# Changing an antibody against a DnaJ family chaperone

The target is a molecular chaperone DnaJ family protein from the Rhizobium/Agrobacterium group.

Target sequence: MDLQRRKLKVLEAKAFETLDLSPDATPEEIRSRYKQRLKMHHPDANHGERNSEDELRASIDAHKILKLNGFC

Starting antibody Fv, with the heavy (H:) and light (L:) chains each numbered sequentially: VH: DVQLVESGGGLVQPGGSRKLSCAASGFTFSDYFMHWVRQAPEMGLEWVAYILSEIDFTYYGDTVKGRFTISRDNPKNTLFLQMTSLRSEDTAMYYCAREADFLSPSDYPLDYWGQGTSVTVSS VL: NIMLTQSPSSLAVSAGERVTMSCKSTQSLYSSKRGKNRLAWYQQKPGQSPKLLIYWASNRDSGVPDRFTGSGSGTDFTLTINSVQPEDLAVYYCHQLWEPQTFGGGTKLEIK

Predicted complex (target, then binder):
Amino acid sequence: MDLQRRKLKVLEAKAFETLDLSPDATPEEIRSRYKQRLKMHHPDANHGERNSEDELRASIDAHKILKLNGFC
Amino acid sequence: DVQLVESGGGLVQPGGSRKLSCAASGFTFSDYFMHWVRQAPEMGLEWVAYILSEIDFTYYGDTVKGRFTISRDNPKNTLFLQMTSLRSEDTAMYYCAREADFLSPSDYPLDYWGQGTSVTVSS
Amino acid sequence: NIMLTQSPSSLAVSAGERVTMSCKSTQSLYSSKRGKNRLAWYQQKPGQSPKLLIYWASNRDSGVPDRFTGSGSGTDFTLTINSVQPEDLAVYYCHQLWEPQTFGGGTKLEIK
Repeated sequence: MDLQRRKLKVLEAKAFETLDLSPDATPEEIRSRYKQRLKMHHPDANHGERNSEDELRASIDAHKILKLNGFC
Repeated sequence: DVQLVESGGGLVQPGGSRKLSCAASGFTFSDYFMHWVRQAPEMGLEWVAYILSEIDFTYYGDTVKGRFTISRDNPKNTLFLQMTSLRSEDTAMYYCAREADFLSPSDYPLDYWGQGTSVTVSS
Repeated sequence: NIMLTQSPSSLAVSAGERVTMSCKSTQSLYSSKRGKNRLAWYQQKPGQSPKLLIYWASNRDSGVPDRFTGSGSGTDFTLTINSVQPEDLAVYYCHQLWEPQTFGGGTKLEIK
């Protein structure tokens, strides 16, 4: 509750944007969207396309930032 | 202290199976992505597979895809490599390795390697 | 798949000399979206597992002596050891982190 109402730092705001989530997202919504983006950008599904691999890595980094800061 | 200890290697016949283990300690295992990398005698390094912290997300090198399965048991801090349909070219030292620091971007390289376990595939 | 070619395959130098070794990739390793070259260098001493030296082409890992310097971008990368020490006897591997990941064939460094 309190974490959702505090002013978001630039990195946290970017992490929510990367996962296409509202800052009000619940921990379960964050984990679910993260898992969905991992499946979407899996190398086997994308023939090793570099844009998709960059999106995979961005999604992983977004999840790390939100987890480190207590959003999930 | 980070420690990665591989086990389960040994001599196996062609067509056989073997399951390798890697016991992890000194870090929060479930936060890290884990890899297997192998090194054949007198040869260079070959990346084998990785697994993210979620057990659904794995990726394999072309030479092992369909024959090897990477898995992990996070409560037991253990990484596995199930090998089947083994061939002589699978003879190697097998290392488990972790991706660097969970605070770092995900494309950080392998910052810690175990000492390896040897697999010999011989008739 | 991205292939890495390391040169020379081996060399021998005296302690105190400067060593330069090359890693060339068949495709650029630079990610413009992430702003880095996805290349690492490892040292493997005889009978030991590999040890990370350099990440993102030019950053030393913690505890790596400053005599080790990584440089280059795109397809051409260099590991330099200023004033080689006896304990630097090893095989040095470059590693590219685009998928599927691949390693170079190694450069074996010997000390006369």

All structures and outcomes here are computed, not measured in an assay.

## Mutant 1

Is predicted binding increased, decreased or unchanged by H:E99K?

Essentially unchanged, so the starting design remains the running best. In CDR-H3, H:Glu99 forms a salt bridge with target Arg57, whereas lysine sets a like charge beside it. Nearby contacts rearrange: L:Arg38 moves its salt bridge from target Glu53 to Asp54 and packs against Arg57, which also gains a hydrogen bond to the L:Leu97 backbone. These shifts may offset the loss.

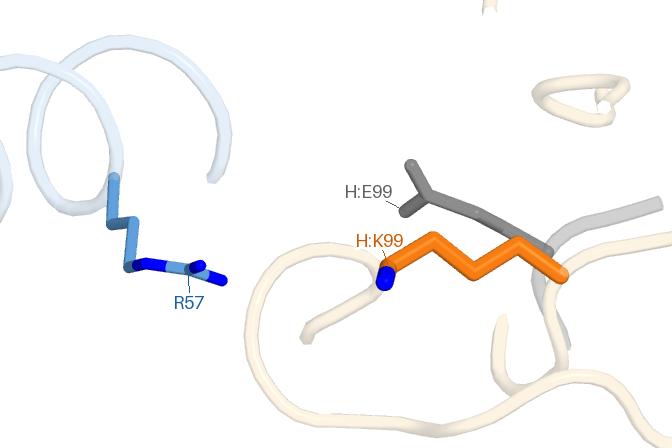
H:E99K beside target Arg57, with the old side chain gray, the new one orange and the target blue. Dashes in these pictures mark polar contacts in a single prediction; the text counts only contacts that most of the models share.

## Mutant 2

How does predicted affinity respond to H:F33L + L:K33Y?

Predicted affinity rises, and this mutant becomes the running best. In CDR-L1, L:Lys33 lies against target Asp54 and pairs with Glu55. Tyrosine gives up that salt bridge but covers target Asp54, Arg57 and Ala58 and hydrogen-bonds to Asp61. In CDR-H1, H:Phe33 rests on target Ile60, while the smaller leucine only grazes Ile60 and Arg57. H:Tyr108 also settles against target Arg57. Broader packing along this helix may explain the gain, but neither change can be credited alone.

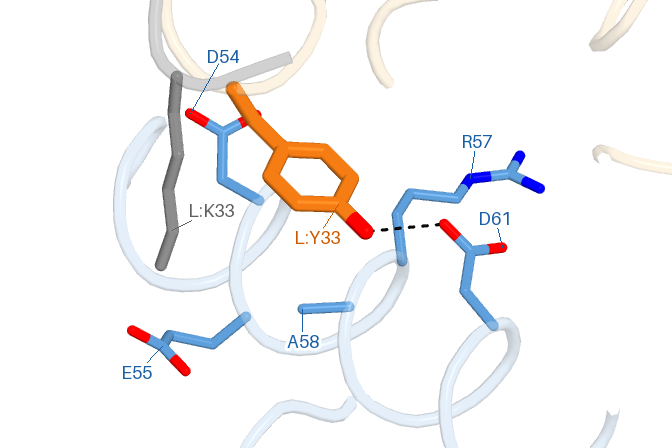
L:K33Y with target Asp54, Glu55, Arg57, Ala58 and Asp61.

## Mutant 3

If H:Y50I + H:Y108H go into the binder, is the complex expected to be more or less stable?

Far less stable in the prediction, and neither change is kept. Beforehand, H:Tyr50 in CDR-H2 brushes target Pro43 and Leu56, and H:Tyr108 in CDR-H3 leans on target Arg57. The mutant cannot be placed reliably on the target, so its contacts are unknown, and this pair alone does not show which change is responsible.

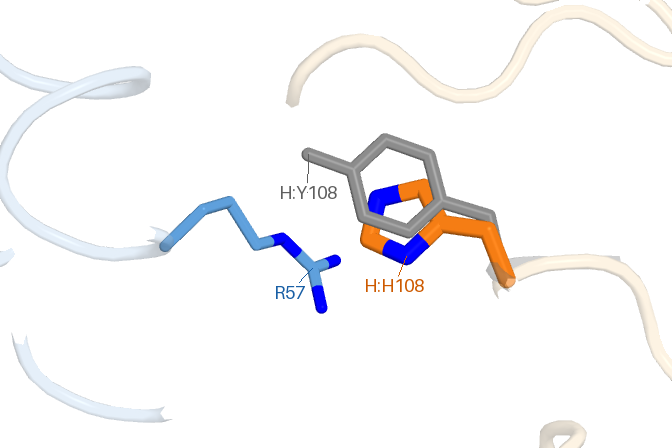
H:Y108H near target Arg57, with the mutant laid onto the earlier design's pose.

## Mutant 4

Is H:Y59V + H:E99D predicted to hurt or help binding?

It hurts predicted binding, so the running best stands. H:Tyr59 in CDR-H2 spans target Pro43 and Asp44, but valine reaches only Pro43, and H:Phe57 loses its own contact with that proline. H:Asp99 keeps the salt bridge to target Arg57. Reduced packing from the smaller valine is a plausible cause, though the shorter acid may also contribute.

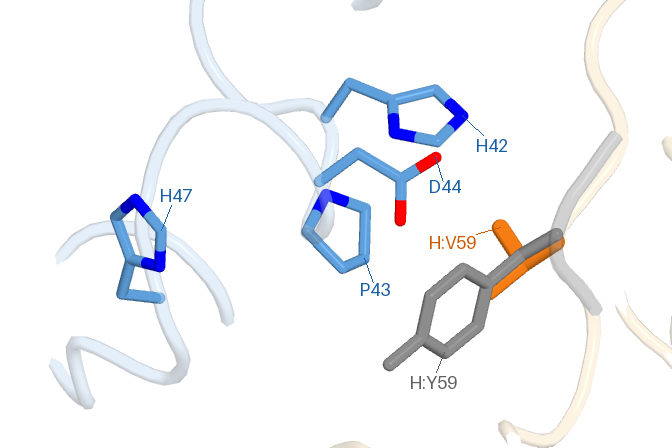
H:Y59V with target His42, Pro43, Asp44 and His47.

## Mutant 5

Does H:Y50L leave modelled binding increased, decreased or unchanged?

Greatly decreased, and the change is dropped. H:Tyr50 makes only glancing contact with target Pro43 and Leu56, yet with leucine no dependable binding arrangement emerges. Such light contacts do not explain so large a loss. Both mutants with an aliphatic residue here fare badly, which suggests that tyrosine supports the shape of the antibody's binding surface.

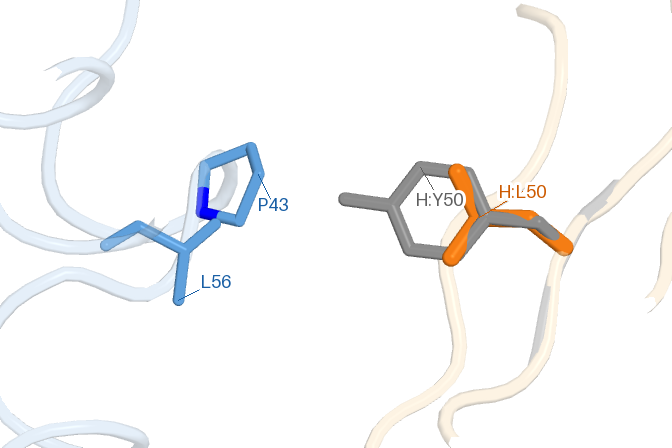
H:Y50L superimposed on the earlier design's pose, with target Pro43 and Leu56.

## Mutant 6

What happens to predicted affinity with H:L103T + H:Y108T?

It holds steady, and the running best is retained. In CDR-H3, H:Leu103 skims target Ile65 and Leu68, and threonine skims only Leu68. H:Tyr108 packs against target Arg57, while its replacement finds no lasting contact. Neither large side chain appears essential, at least when both become small, neutral threonines.

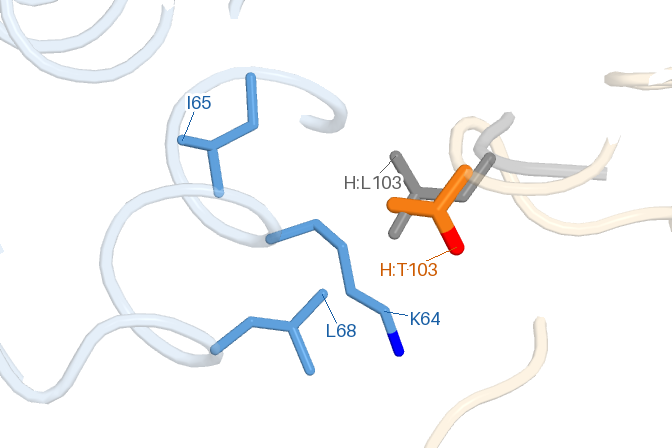
H:L103T with target Lys64, Ile65 and Leu68.

## Mutant 7

With L:E99P in the binder, is the modelled complex more or less stable?

More stable, and the change joins the running best. L:Glu99 in CDR-L3 forms a salt bridge with target Arg57 and a backbone hydrogen bond to Glu53, but also holds its negative charge close to that same glutamate. Proline gives up these polar contacts and nestles against target Pro43, Gly48 and Glu53, while H:Phe57 comes away from Pro43. Relief of repulsion, new packing and perhaps a stiffer loop seem to outweigh the lost bonds.

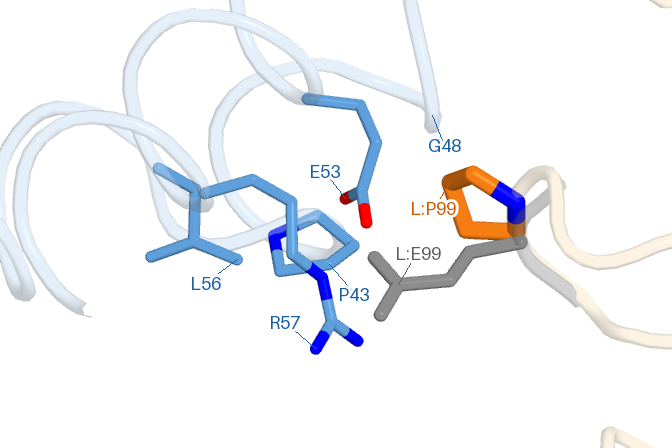
L:E99P among target Pro43, Gly48, Glu53, Leu56 and Arg57.

## Mutant 8

Does H:S106G + H:D107G help or hurt computed binding?

Neither, so the pair is not carried forward. In the running best, H:Ser106 and H:Asp107 of CDR-H3 have no persistent contact with the target, and nor do the glycines, which probably explains the tolerance. A new hydrogen bond from the H:Asp31 backbone to target Lys64 brings no clear benefit.

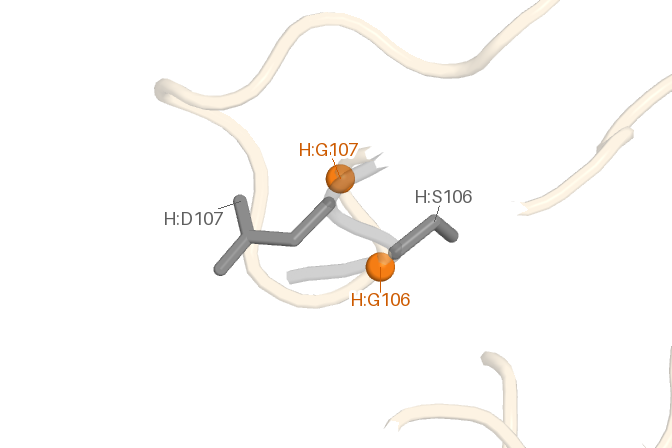
H:S106G + H:D107G, with no target residue close enough to draw.

## Mutant 9

With H:D107G alone, is predicted binding increased, decreased or unchanged?

About unchanged, and the running best stays. Neither aspartate nor glycine engages the target steadily here, and the H:Asp31 backbone again bonds to target Lys64. This suggests that the previous result does not conceal two opposing effects.

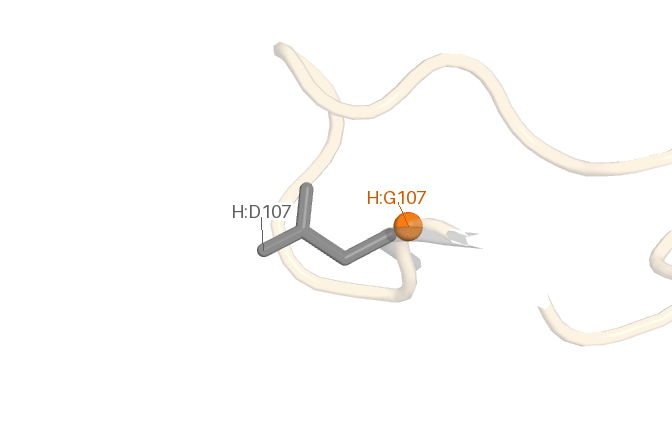
H:D107G, with no target residue within drawing distance.

## Mutant 10

What does H:Y108K do to predicted affinity?

Predicted affinity falls sharply, so tyrosine stays. In the running best, H:Tyr108 lies against target Arg57 and hydrogen-bonds to Asp61. Lysine keeps neither contact, and a new salt bridge between H:Asp31 and target Lys64 does not compensate. Threonine also loses contact in mutant 6 without a penalty, so the missing ring is an incomplete explanation. An added positive charge near target Arg57 may be the greater problem.

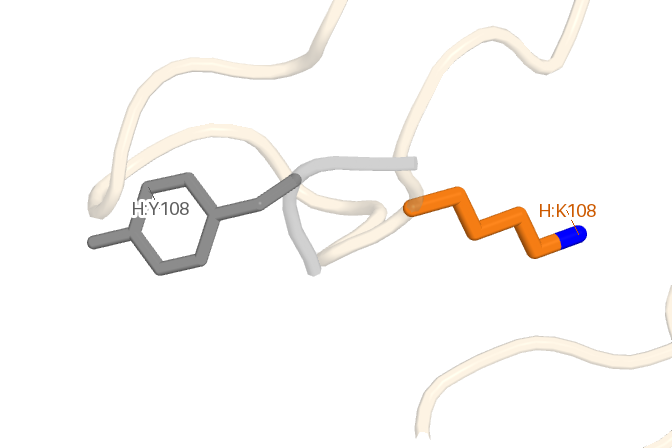
H:Y108K, with the old binder laid onto the new pose and no target residue near enough to draw.

## Mutant 11

If the binder carries H:E54D, is the predicted complex more or less stable?

About equally stable, and the running best keeps its glutamate. H:Glu54 in CDR-H2 both packs against target Lys67 and forms a salt bridge with it. The shorter aspartate loses the packing but preserves the charge pair, so the extra length appears dispensable.

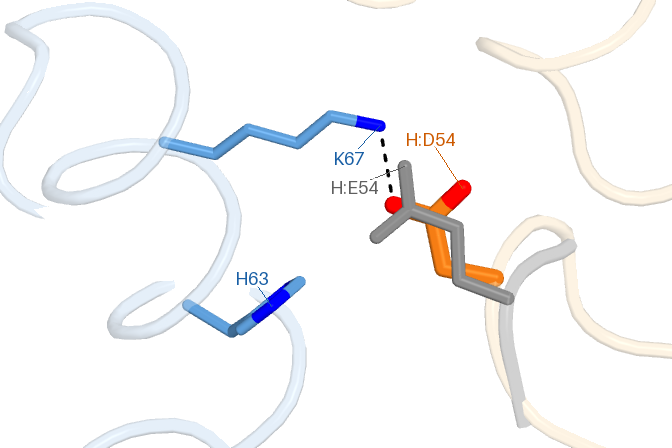
H:E54D with target His63 and Lys67.

## Mutant 12

Is H:F57H expected to hurt or help binding?

It hurts predicted binding severely and is discarded. H:Phe57 in CDR-H2 sits against target Leu38, His42 and Leu56, a largely nonpolar patch. With histidine, the antibody's position on the target becomes uncertain. A smaller, more polar ring is probably a poor partner for the leucines.

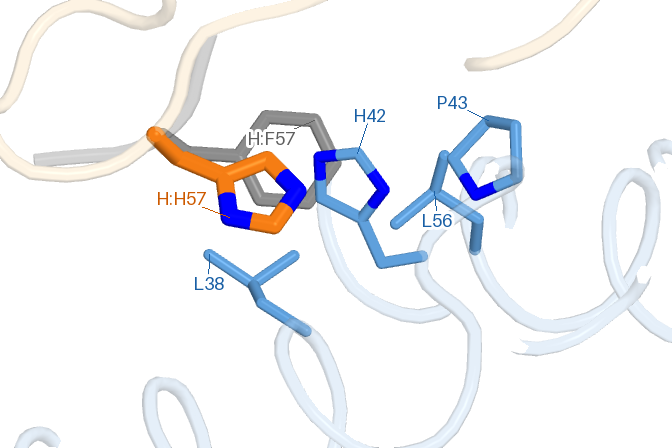
H:F57H overlaid on the earlier design's pose, with target Leu38, His42, Pro43 and Leu56.

## Mutant 13

Is computed binding increased, decreased or unchanged after L:Y33N?

Roughly unchanged, so tyrosine remains in the running best. L:Tyr33 covers target Asp54, Arg57, Ala58 and Asp61 and hydrogen-bonds to the last of these, whereas asparagine retains only the packing against Asp54. Those lost contacts would suggest a penalty, and its absence weakens the packing explanation for mutant 2. That gain may owe more to removing L:Lys33 or to H:F33L.

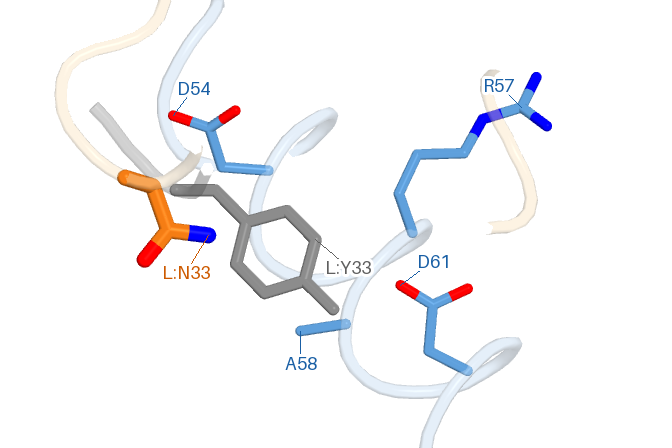
L:Y33N with target Asp54, Arg57, Ala58 and Asp61.

## Mutant 14

How is predicted affinity affected by H:L33P?

It falls, and leucine is kept. In the running best, H:Leu33 rests against target Ile60. Proline makes no sustained target contact, and the salt bridge from H:Glu99 to target Arg57 also disappears. Since mutant 1 tolerates losing that bridge, the missing hydrophobic contact or proline's constraint on the CDR-H1 backbone seems the likelier cause.

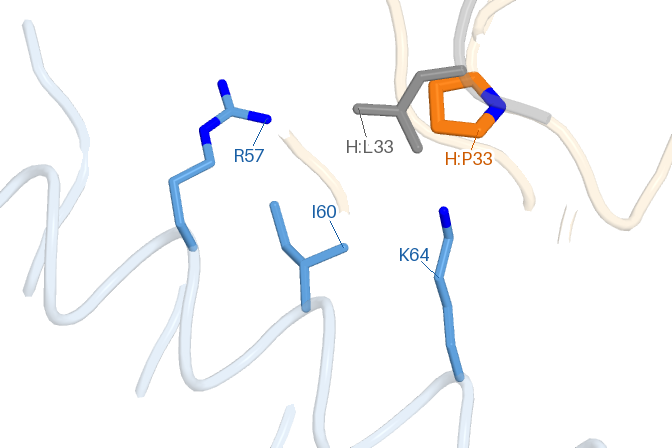
H:L33P with target Arg57, Ile60 and Lys64.

## Mutant 15

Does H:D31K + H:F57I make the modelled complex more or less stable?

Much less stable, and the running best is unaltered. H:Asp31 in CDR-H1 pairs with target Lys67, and H:Phe57 covers target Leu38, His42 and Leu56. The mutant yields no trustworthy arrangement from which to read new contacts. Lysine could repel target Lys67, and isoleucine may fit the patch less well than a flat ring. Mutant 12 also points to H:Phe57 as sensitive, but the two effects are not separated here.

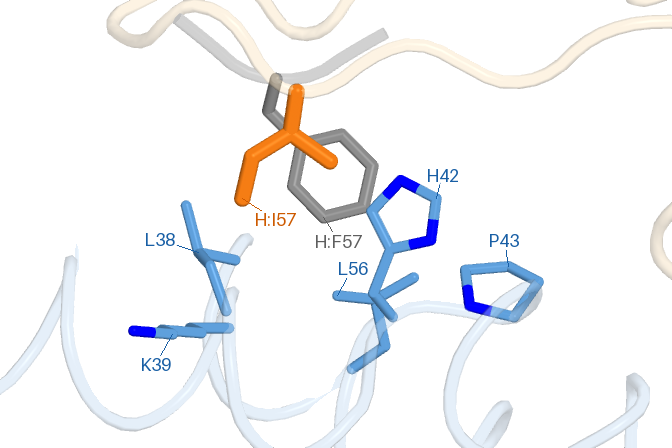
H:F57I placed on the earlier design's pose, with target Leu38, Lys39, His42, Pro43 and Leu56.

## The overall best design

The best design is mutant 7, which carries H:F33L + L:K33Y + L:E99P. It is predicted to bind far better than the starting antibody, and its interface is modelled with confidence.

Final sequence: VH: DVQLVESGGGLVQPGGSRKLSCAASGFTFSDYLMHWVRQAPEMGLEWVAYILSEIDFTYYGDTVKGRFTISRDNPKNTLFLQMTSLRSEDTAMYYCAREADFLSPSDYPLDYWGQGTSVTVSS VL: NIMLTQSPSSLAVSAGERVTMSCKSTQSLYSSYRGKNRLAWYQQKPGQSPKLLIYWASNRDSGVPDRFTGSGSGTDFTLTINSVQPEDLAVYYCHQLWPPQTFGGGTKLEIK

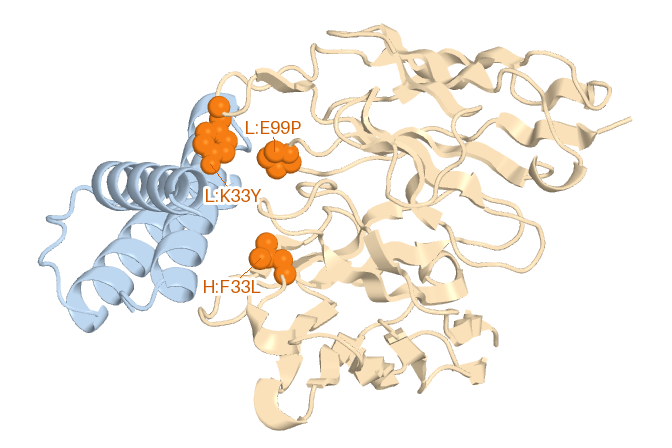
The whole final complex, with the target pale blue, the binder pale orange and the side chains that differ from the start as orange spheres.

## What this target wants from a binder

The predictions favor aromatic residues in CDR-H2: H:Phe57 against target Leu38, His42 and Leu56, H:Tyr50 despite its light contacts, and probably H:Tyr59 over target Pro43 and Asp44. They also favor nonpolar H:Leu33 on target Ile60, and compact, uncharged L:Pro99 beside target Pro43, Gly48 and Glu53.

Complementary charges surround this packing in the model. H:Asp31 and H:Glu54 meet target Lys67, with either acid serving at heavy position 54, and H:Glu99 meets target Arg57, though that bridge appears replaceable. H:Lys65, L:Arg38 and L:Arg34 pair with target Asp44, Glu53 and Asp61 respectively, but are never varied. Light position 33 accepts tyrosine or asparagine, and heavy positions 103, 106 and 107 tolerate the smaller residues tried.

The predictions argue against aliphatic replacements for H:Tyr50, histidine and possibly isoleucine in place of H:Phe57, lysine at heavy position 108, proline at heavy position 33, and glutamate at light position 99 facing target Glu53.